Q: Which surface does this nanobody cover on its target, a lipoprotein from Hymenobacter, or possibly one domain of it?

Target sequence: MEPEPAPADTQAAFEADFSLQHQQQAFLPGMTQPELTVRLEELKYTFCPEGLMCFVGPSAWPELNVTDAQGRTQRVVFTPFNAQRVPSTAWLDTTSVRANNRRYVFTYQRWQIVKPLGRGVYPGKSDFTLWFRINRIGK

Starting nanobody: QVQLQESGGGLVQPGGSLRLSCAASGDISNSRSLGWYRQSPGKQRELVATILYPGFPAHVYSVKGRFTISRENAKNAWYLQMNSLKPEDTGVYYCHAKDWDERDSWGQGTQVTVSS

Computed backbone of the complex, before any changes:
């Protein structure tokens, strides 16, 4: 089976919510000389399709590839709250990233499946949209 | 890609128990899913129970309270404990693993026969 083509590149603002699909890339604050380039590199997930008896709700675990203004890359792995329930907050996980001689806080907010799935259908990576926010800390 | 081998099948009376084992040739801790399927004569292979990443068990409703899937990552193995067996549970049981590259691995099957 051939892999699906990556979603089109997008741009996002700092201190504002933005979304990524698997292998989608966002330029922050825009495509002209971006300060950061962020790609949803890898996605693992669990989902309980109709017809199974599951004791936990669905979850998604993203890994980002983050490129700074000098072209240096790093991986950003989120370890959202484990297992038995989705956290009650607006956010699933946060982590600190150092790049461009400054600090950023990356927030993984939520995931969603925007298309209805049929009975017994288990979603693939391309069915997910994940939401993030990147705050710049100290200027 | 892992190689899988089932064991633990056999002949049992209704109401009896069996424990199936699946041994894998390599690490299973990062699998997308680890499962047990069964196939009765003349029917399609059907899912019975699965462990969903990163370790959540799930079962079909028809085996609720009777079957339990579990795993031992250190032994590269997972299991199906089958209690209160019924004649309709008769079939060939297959273990299955799926990775994040959509590759499937299957065992060769073990026969479970529940005689009335």
């Amino acid at each position: 089976m051939e892999p699906e083509p990556a979603p089109a590149d997008t741009q996002a603002a700092f201190e504002a919510d933005f979304s990524l699909q698997h292998q989608q890339q966002a330029f922050l604050p825009g495509m002209t000389q971006p300060e950061l380039t962020v790609r949803l590199e890898e996605l693992k997930y669990t989902f309980c399709p109709e017809g199974l008896m599951c004791f936990v709700g669905p979850s998604a675990w993203p890994e980002l590839n983050v490129t700074d203004a000098q072209g240096r890359t790093q991986r950003v792995v989120f370890t959202p709250f484990n297992a038995q329930r989705v956290p009650s907050t607006a956010w699933l996980d946060t982590t600190s990233v150092r790049a461009n001689n400054r600090r950023y806080v990356f927030t993984y907010q939520r995931w969603q499946i925007v298309k209805p799935l049929g009975r017994g259908v288990y979603p693939g990576k391309s069915d997910f949209t994940l939401w993030f926010r990147i705050n710049r800390i100290g200027k | 890609q892992v190689q899988l081998q089932e064991s633990g099948g056999g002949l049992v009376q209704p109401g009896g128990s069996l424990r199936l084992s699946c041994a894998a040739s390599g690490d299973i801790s990062n699998s997308r899913s680890l499962g047990w399927y069964r196939q009765s004569p003349g029917k399609q292979r059907e899912l019975v129970a699965t462990i969903l990443y990163p370790g959540f068990p799930a079962h079909v409703y028809s085996v609720k309270g009777r079957f339990t899937i579990s795993r031992e990552n250190a032994k590269n193995a997972w299991y199906l404990q089958m209690n209160s067996l019924k004649p309709e549970d008769t079939g060939v049981y297959y273990c299955h693993a799926k990775d994040w590259d959509e590759r499937d691995s299957w065992g060769q099957g073990t026969q479970v026969t529940v005689s009335s």

A: It covers a stretch of strand and loop running from the target's Lys44 to Val56, along with nearby Trp61, Tyr122 and Lys125. Numbering is sequential along each chain and follows no antibody scheme. Every structure and every shift in binding described here comes from computation, not measurement.

Q: What does Y53N do in the nanobody's CDR2?

A: Tyr53 lies against the target's Lys44 and Trp61 and makes a backbone hydrogen bond to Thr46. The change is predicted to weaken binding greatly. No reliable pose emerges, probably because a small amide cannot replace the ring's broad packing surface.

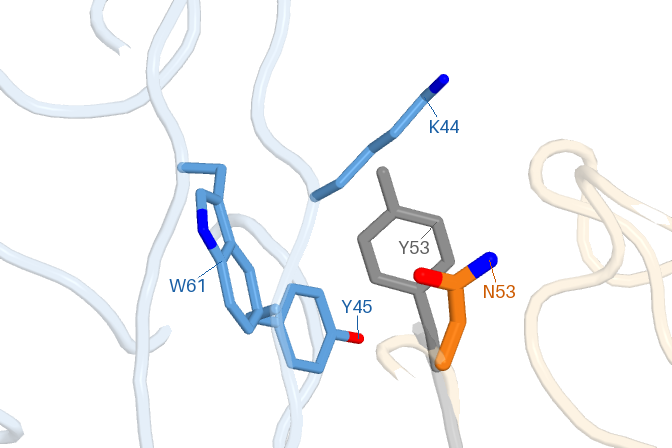
Y53N is laid onto the parent's pose near the target's Lys44, Tyr45 and Trp61, with the old side chain gray, the new one orange and target residues blue. The close-ups each come from a single predicted structure, whose polar contacts are dashed; the text follows the consensus of the predictions, so the two can differ.

Q: And Y53F, at the same position?

A: This removes only the hydroxyl from the ring that meets Lys44 and Trp61. Predicted binding is about the same, so the parent sequence stays. Phe53 keeps the old contacts and adds the target's Tyr45, while the binder's Leu52 settles against Thr46. The ring appears to matter more than its hydroxyl.

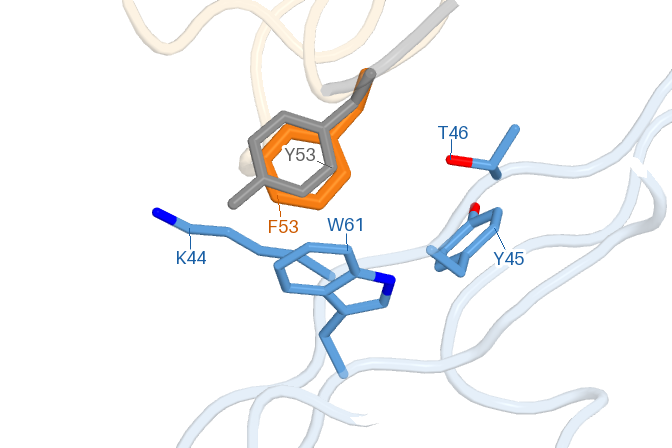
Y53F is shown with the target's Lys44, Tyr45, Thr46 and Trp61.

Q: How does R32Y fare in CDR1?

A: Arg32 hydrogen-bonds to the target's Tyr45 and rests on Tyr122. The mutant is strongly disfavored by the calculation. Its placement is uncertain, but a rigid ring may fit poorly where a flexible polar chain reaches between target aromatics.

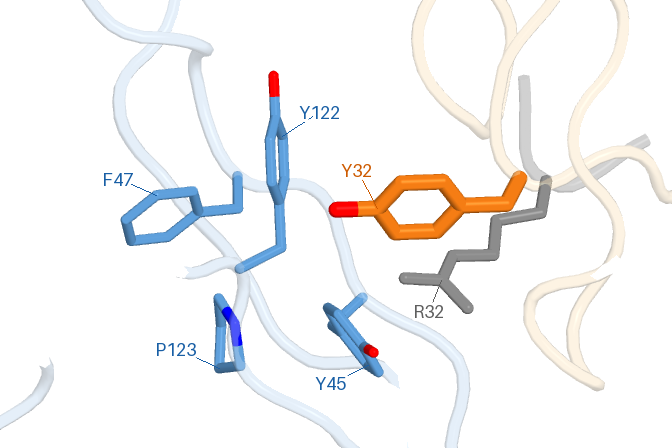
R32Y appears beside the target's Tyr45, Phe47, Tyr122 and Pro123.

Q: What about N30Y, also in CDR1?

A: Asn30 forms a hydrogen bond with the target's Lys44. Predicted binding is far weaker with tyrosine. The model finds no convincing complex, perhaps because the ring is too bulky for this spot beside the lysine.

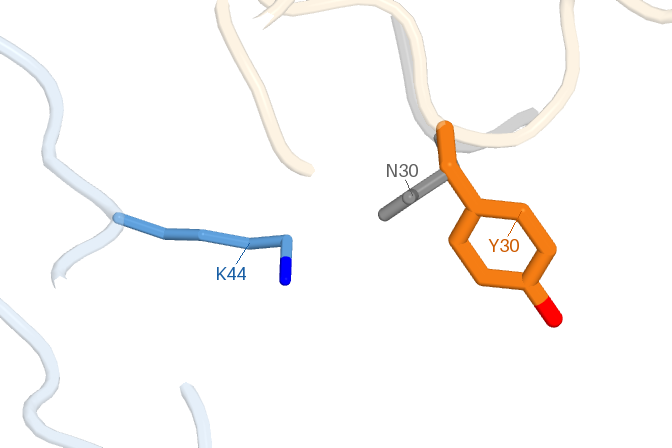
N30Y is drawn with the target's Lys44.

Q: What happens with P57V in CDR2?

A: Pro57 only grazes the target's Met53. This mutant underperforms in silico. Val57 brushes Met53, Cys54 and Phe55, so the contacts do not explain the loss. Proline restricts the backbone and may help hold the loop's shape.

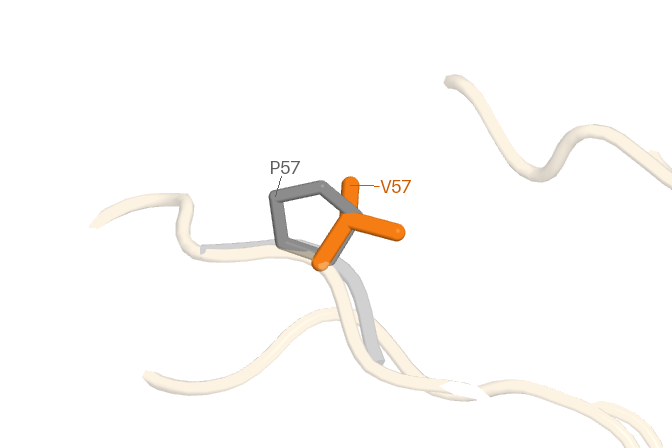
P57V is shown alone, with no target residue close enough to draw.

Q: How does P54M compare with the parent sequence?

A: The binder's Pro54 sits against the target's Trp61. Methionine is predicted to diminish binding sharply, and no dependable pose results. Proline rings stack well on tryptophan, and a flexible chain probably gives up both that fit and the backbone restraint.

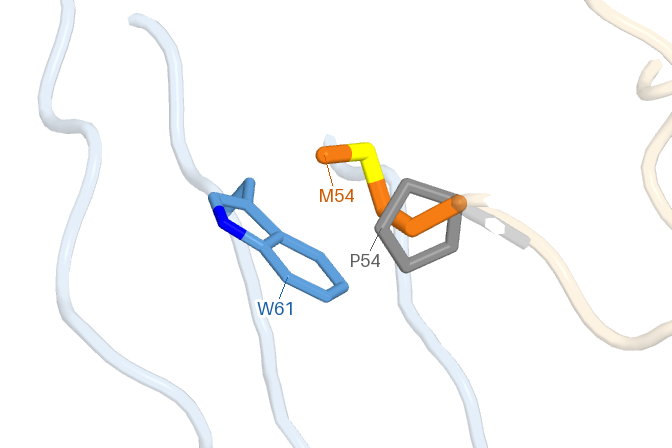
P54M is pictured with the target's Trp61.

Q: And P54T?

A: Threonine replaces the same proline on Trp61, and this mutant underperforms by a wide margin in silico. It too lacks a credible pose. With both a long nonpolar residue and a short polar one disfavored, proline's own geometry seems important.

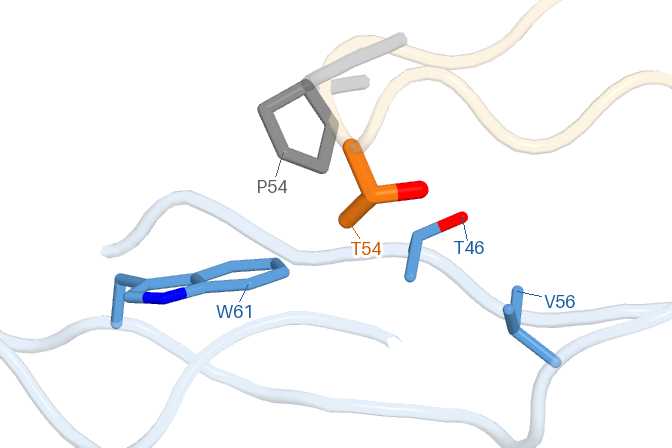
P54T is overlaid on the parent's pose by the target's Thr46, Val56 and Trp61.

Q: What does L52F do in CDR2?

A: The binder's Leu52 makes only glancing contact with the target's Thr46, Phe47, Cys54 and Tyr122. The change is predicted to strengthen binding, and the mutant becomes the parent sequence. Phe52 presses against the target's Pro49, Leu52 and Tyr122. The larger ring likely fills a hydrophobic space that leucine leaves partly empty.

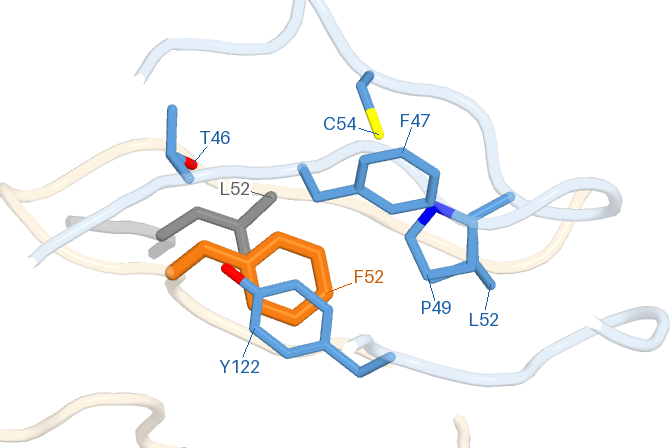
L52F is shown among the target's Thr46, Phe47, Pro49, Leu52, Cys54 and Tyr122.

Q: How does W100Y fare in CDR3?

A: Trp100 lies across the target's Lys44, Tyr45 and Lys125. The calculation heavily disfavors tyrosine and cannot place the mutant with confidence. Lysines offer long hydrocarbon stems for packing, and a single ring may be too small to cover them along with Tyr45.

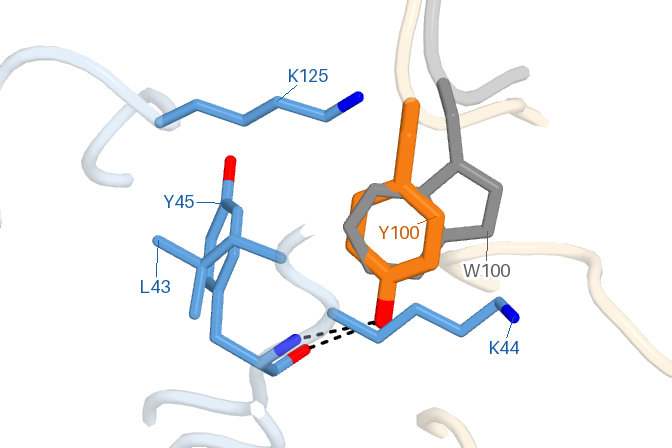
W100Y appears with the target's Leu43, Lys44, Tyr45 and Lys125.

Q: What about N30E?

A: In the current parent sequence, Asn30 is only loosely in touch with the target's Lys44. Predicted binding hardly moves, and the change is not kept. Glu30 forms a salt bridge with Lys44, but the cost of pulling both charges from water may cancel the benefit.

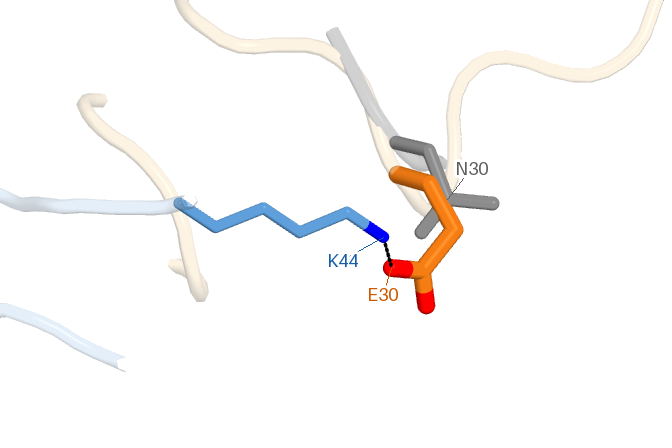
N30E is pictured beside the target's Lys44.

Q: What happens with Y53R?

A: Tyr53 still meets Lys44 and Trp61, with its backbone bond to Thr46. With arginine, predicted binding is much weaker and the pose is unresolved. The change removes the aromatic ring and puts a positive charge near Lys44, either of which could hurt. Among the replacements here, only phenylalanine is tolerated.

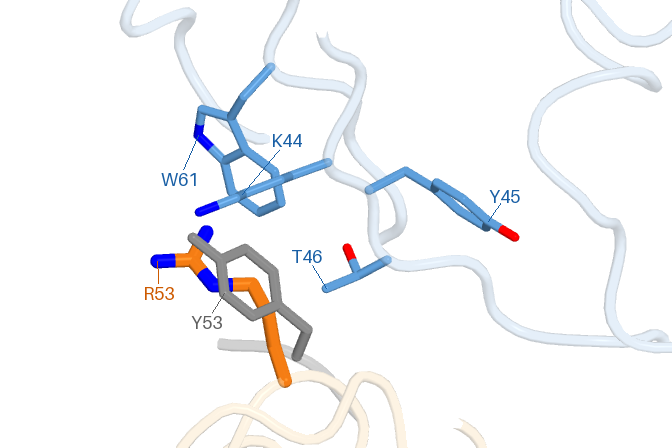
Y53R is drawn with the target's Lys44, Tyr45, Thr46 and Trp61.

Q: And W100P?

A: This replaces the indole that spans the target's Lys44, Tyr45 and Lys125. It is predicted to weaken binding severely. No trustworthy arrangement appears. Proline offers even less surface than tyrosine and may also distort CDR3.

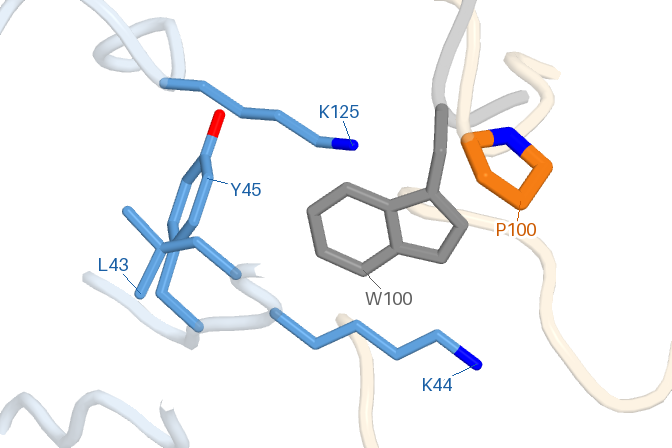
W100P is superimposed on the parent's pose near the target's Leu43, Lys44, Tyr45 and Lys125.

Q: How does F52K compare?

A: Phe52 nestles against the target's Pro49, Leu52 and Tyr122. The lysine mutant badly underperforms in silico, with no well-defined pose. Burying a charge among those largely nonpolar groups is probably costly, which fits the preference for phenylalanine over leucine.

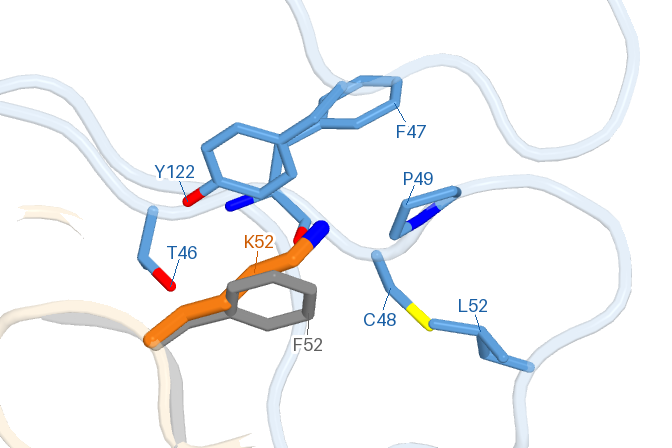
F52K is laid onto the parent's pose among the target's Thr46, Phe47, Cys48, Pro49, Leu52 and Tyr122.

Q: What does R32Q do?

A: In this parent sequence, Arg32 leans on the target's Tyr122 without its earlier hydrogen bond. The calculation is essentially indifferent to the change, so arginine stays. Gln32 keeps the Tyr122 contact and hydrogen-bonds to Tyr45. Taken with R32Y, this suggests that a slim polar chain suits the site and that positive charge is optional.

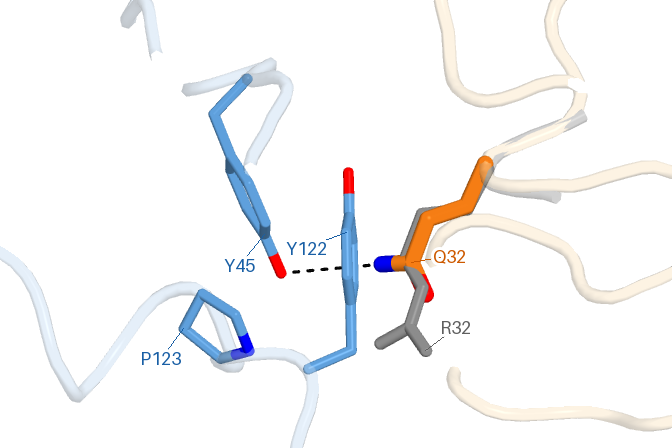
R32Q is shown with the target's Tyr45, Tyr122 and Pro123.

Q: What about F56I in CDR2?

A: Phe56 rests on the target's Thr46 and Val56. Isoleucine is predicted to diminish binding. It touches the same residues, so the contacts alone give no explanation. A flat ring may cover them more fully than a smaller, branched chain.

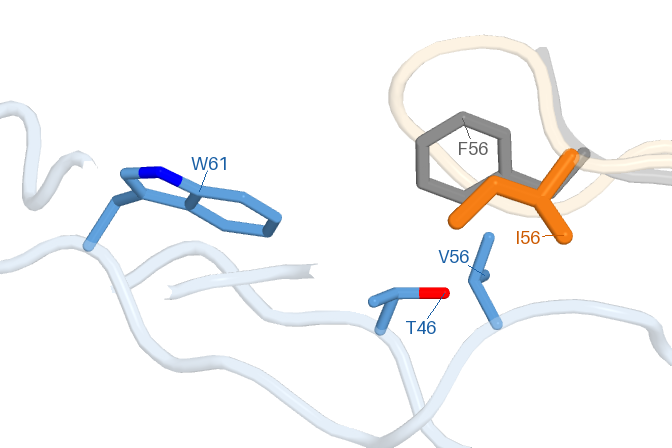
F56I appears beside the target's Thr46, Val56 and Trp61.

Q: How does D101L fare in CDR3?

A: Asp101 has no consistent contact with the target. Predicted binding is essentially unchanged, and the parent sequence is retained. Leu101 finds no lasting partner either, which probably explains why trading a charge for a hydrophobic group matters so little.

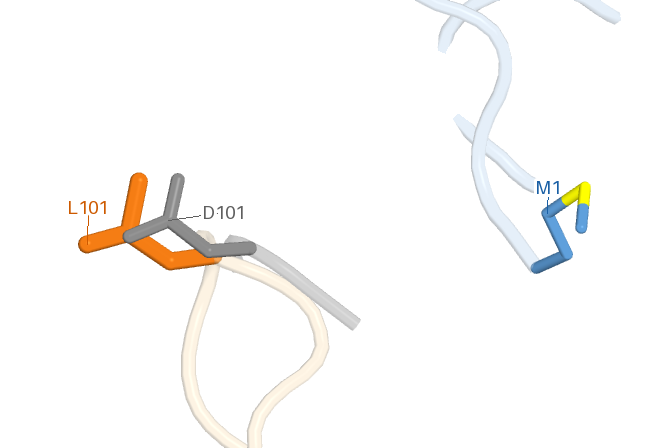
D101L is drawn with the target's Met1.

Q: What happens with H59Y in CDR2?

A: His59 pairs with the target's Met53 through a hydrogen bond between their backbones. The change is predicted to boost binding and is carried forward. Tyr59 preserves that bond and adds packing against the target's Phe55, although the binder's Ala58 loses contact with the target's Leu52. The new contact between aromatic rings plausibly outweighs that loss.

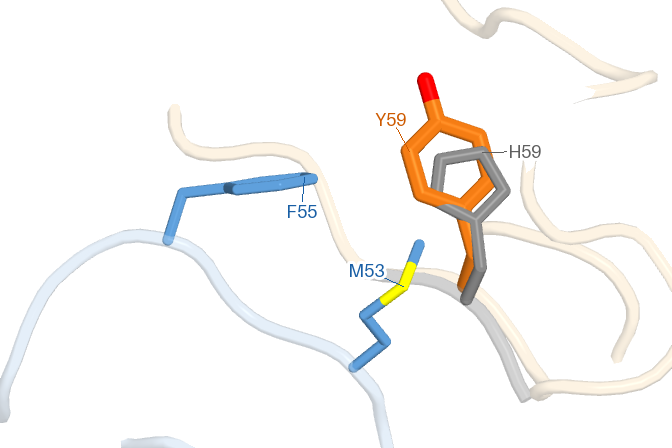
H59Y is pictured with the target's Met53 and Phe55.

Q: Which design comes out best overall?

A: The one carrying L52F/H59Y. Its predicted binding is far stronger than that of the starting nanobody, though confidence in the modelled interface is only moderate.

Final nanobody: QVQLQESGGGLVQPGGSLRLSCAASGDISNSRSLGWYRQSPGKQRELVATIFYPGFPAYVYSVKGRFTISRENAKNAWYLQMNSLKPEDTGVYYCHAKDWDERDSWGQGTQVTVSS

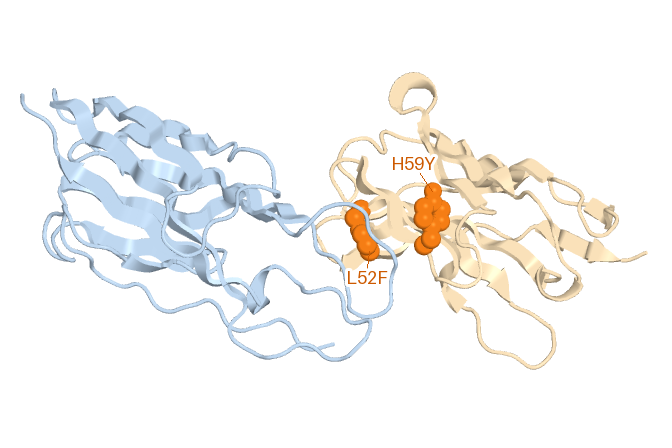
The whole final complex shows the target in pale blue, the binder in pale orange and the side chains changed by L52F/H59Y as orange spheres.

Q: What does this target want from a binder?

A: The predictions favor an interface rich in aromatic rings, centered on CDR2. They favor phenylalanine at binder position 52, against the target's Pro49, Leu52 and Tyr122, and tyrosine or phenylalanine at 53, against Lys44 and Trp61. Phe56 suits the target's Thr46 and Val56, while Tyr59 combines a backbone bond to Met53 with packing on Phe55. In CDR3, tryptophan is preferred at 100, across the target's Lys44, Tyr45 and Lys125.

The calculation also favors keeping the binder's Pro54 on Trp61 and Pro57 in the same loop. In CDR1 it accepts polar, nonaromatic chains: asparagine or glutamate at 30, and arginine or glutamine at 32. The framework's Leu47, Tyr61 and Lys64 touch the target loop from Gly51 to Met53, but their importance is untested.

The predictions argue against positive charge at 52 or 53, tyrosine at 30 or 32, replacing either proline, and shrinking the rings at 53, 56 or 100. An added salt bridge at 30 or a hydrophobic residue at 101 brings no clear benefit. The predicted gains come from placing a larger aromatic ring beside nonpolar target surface that is not yet well covered.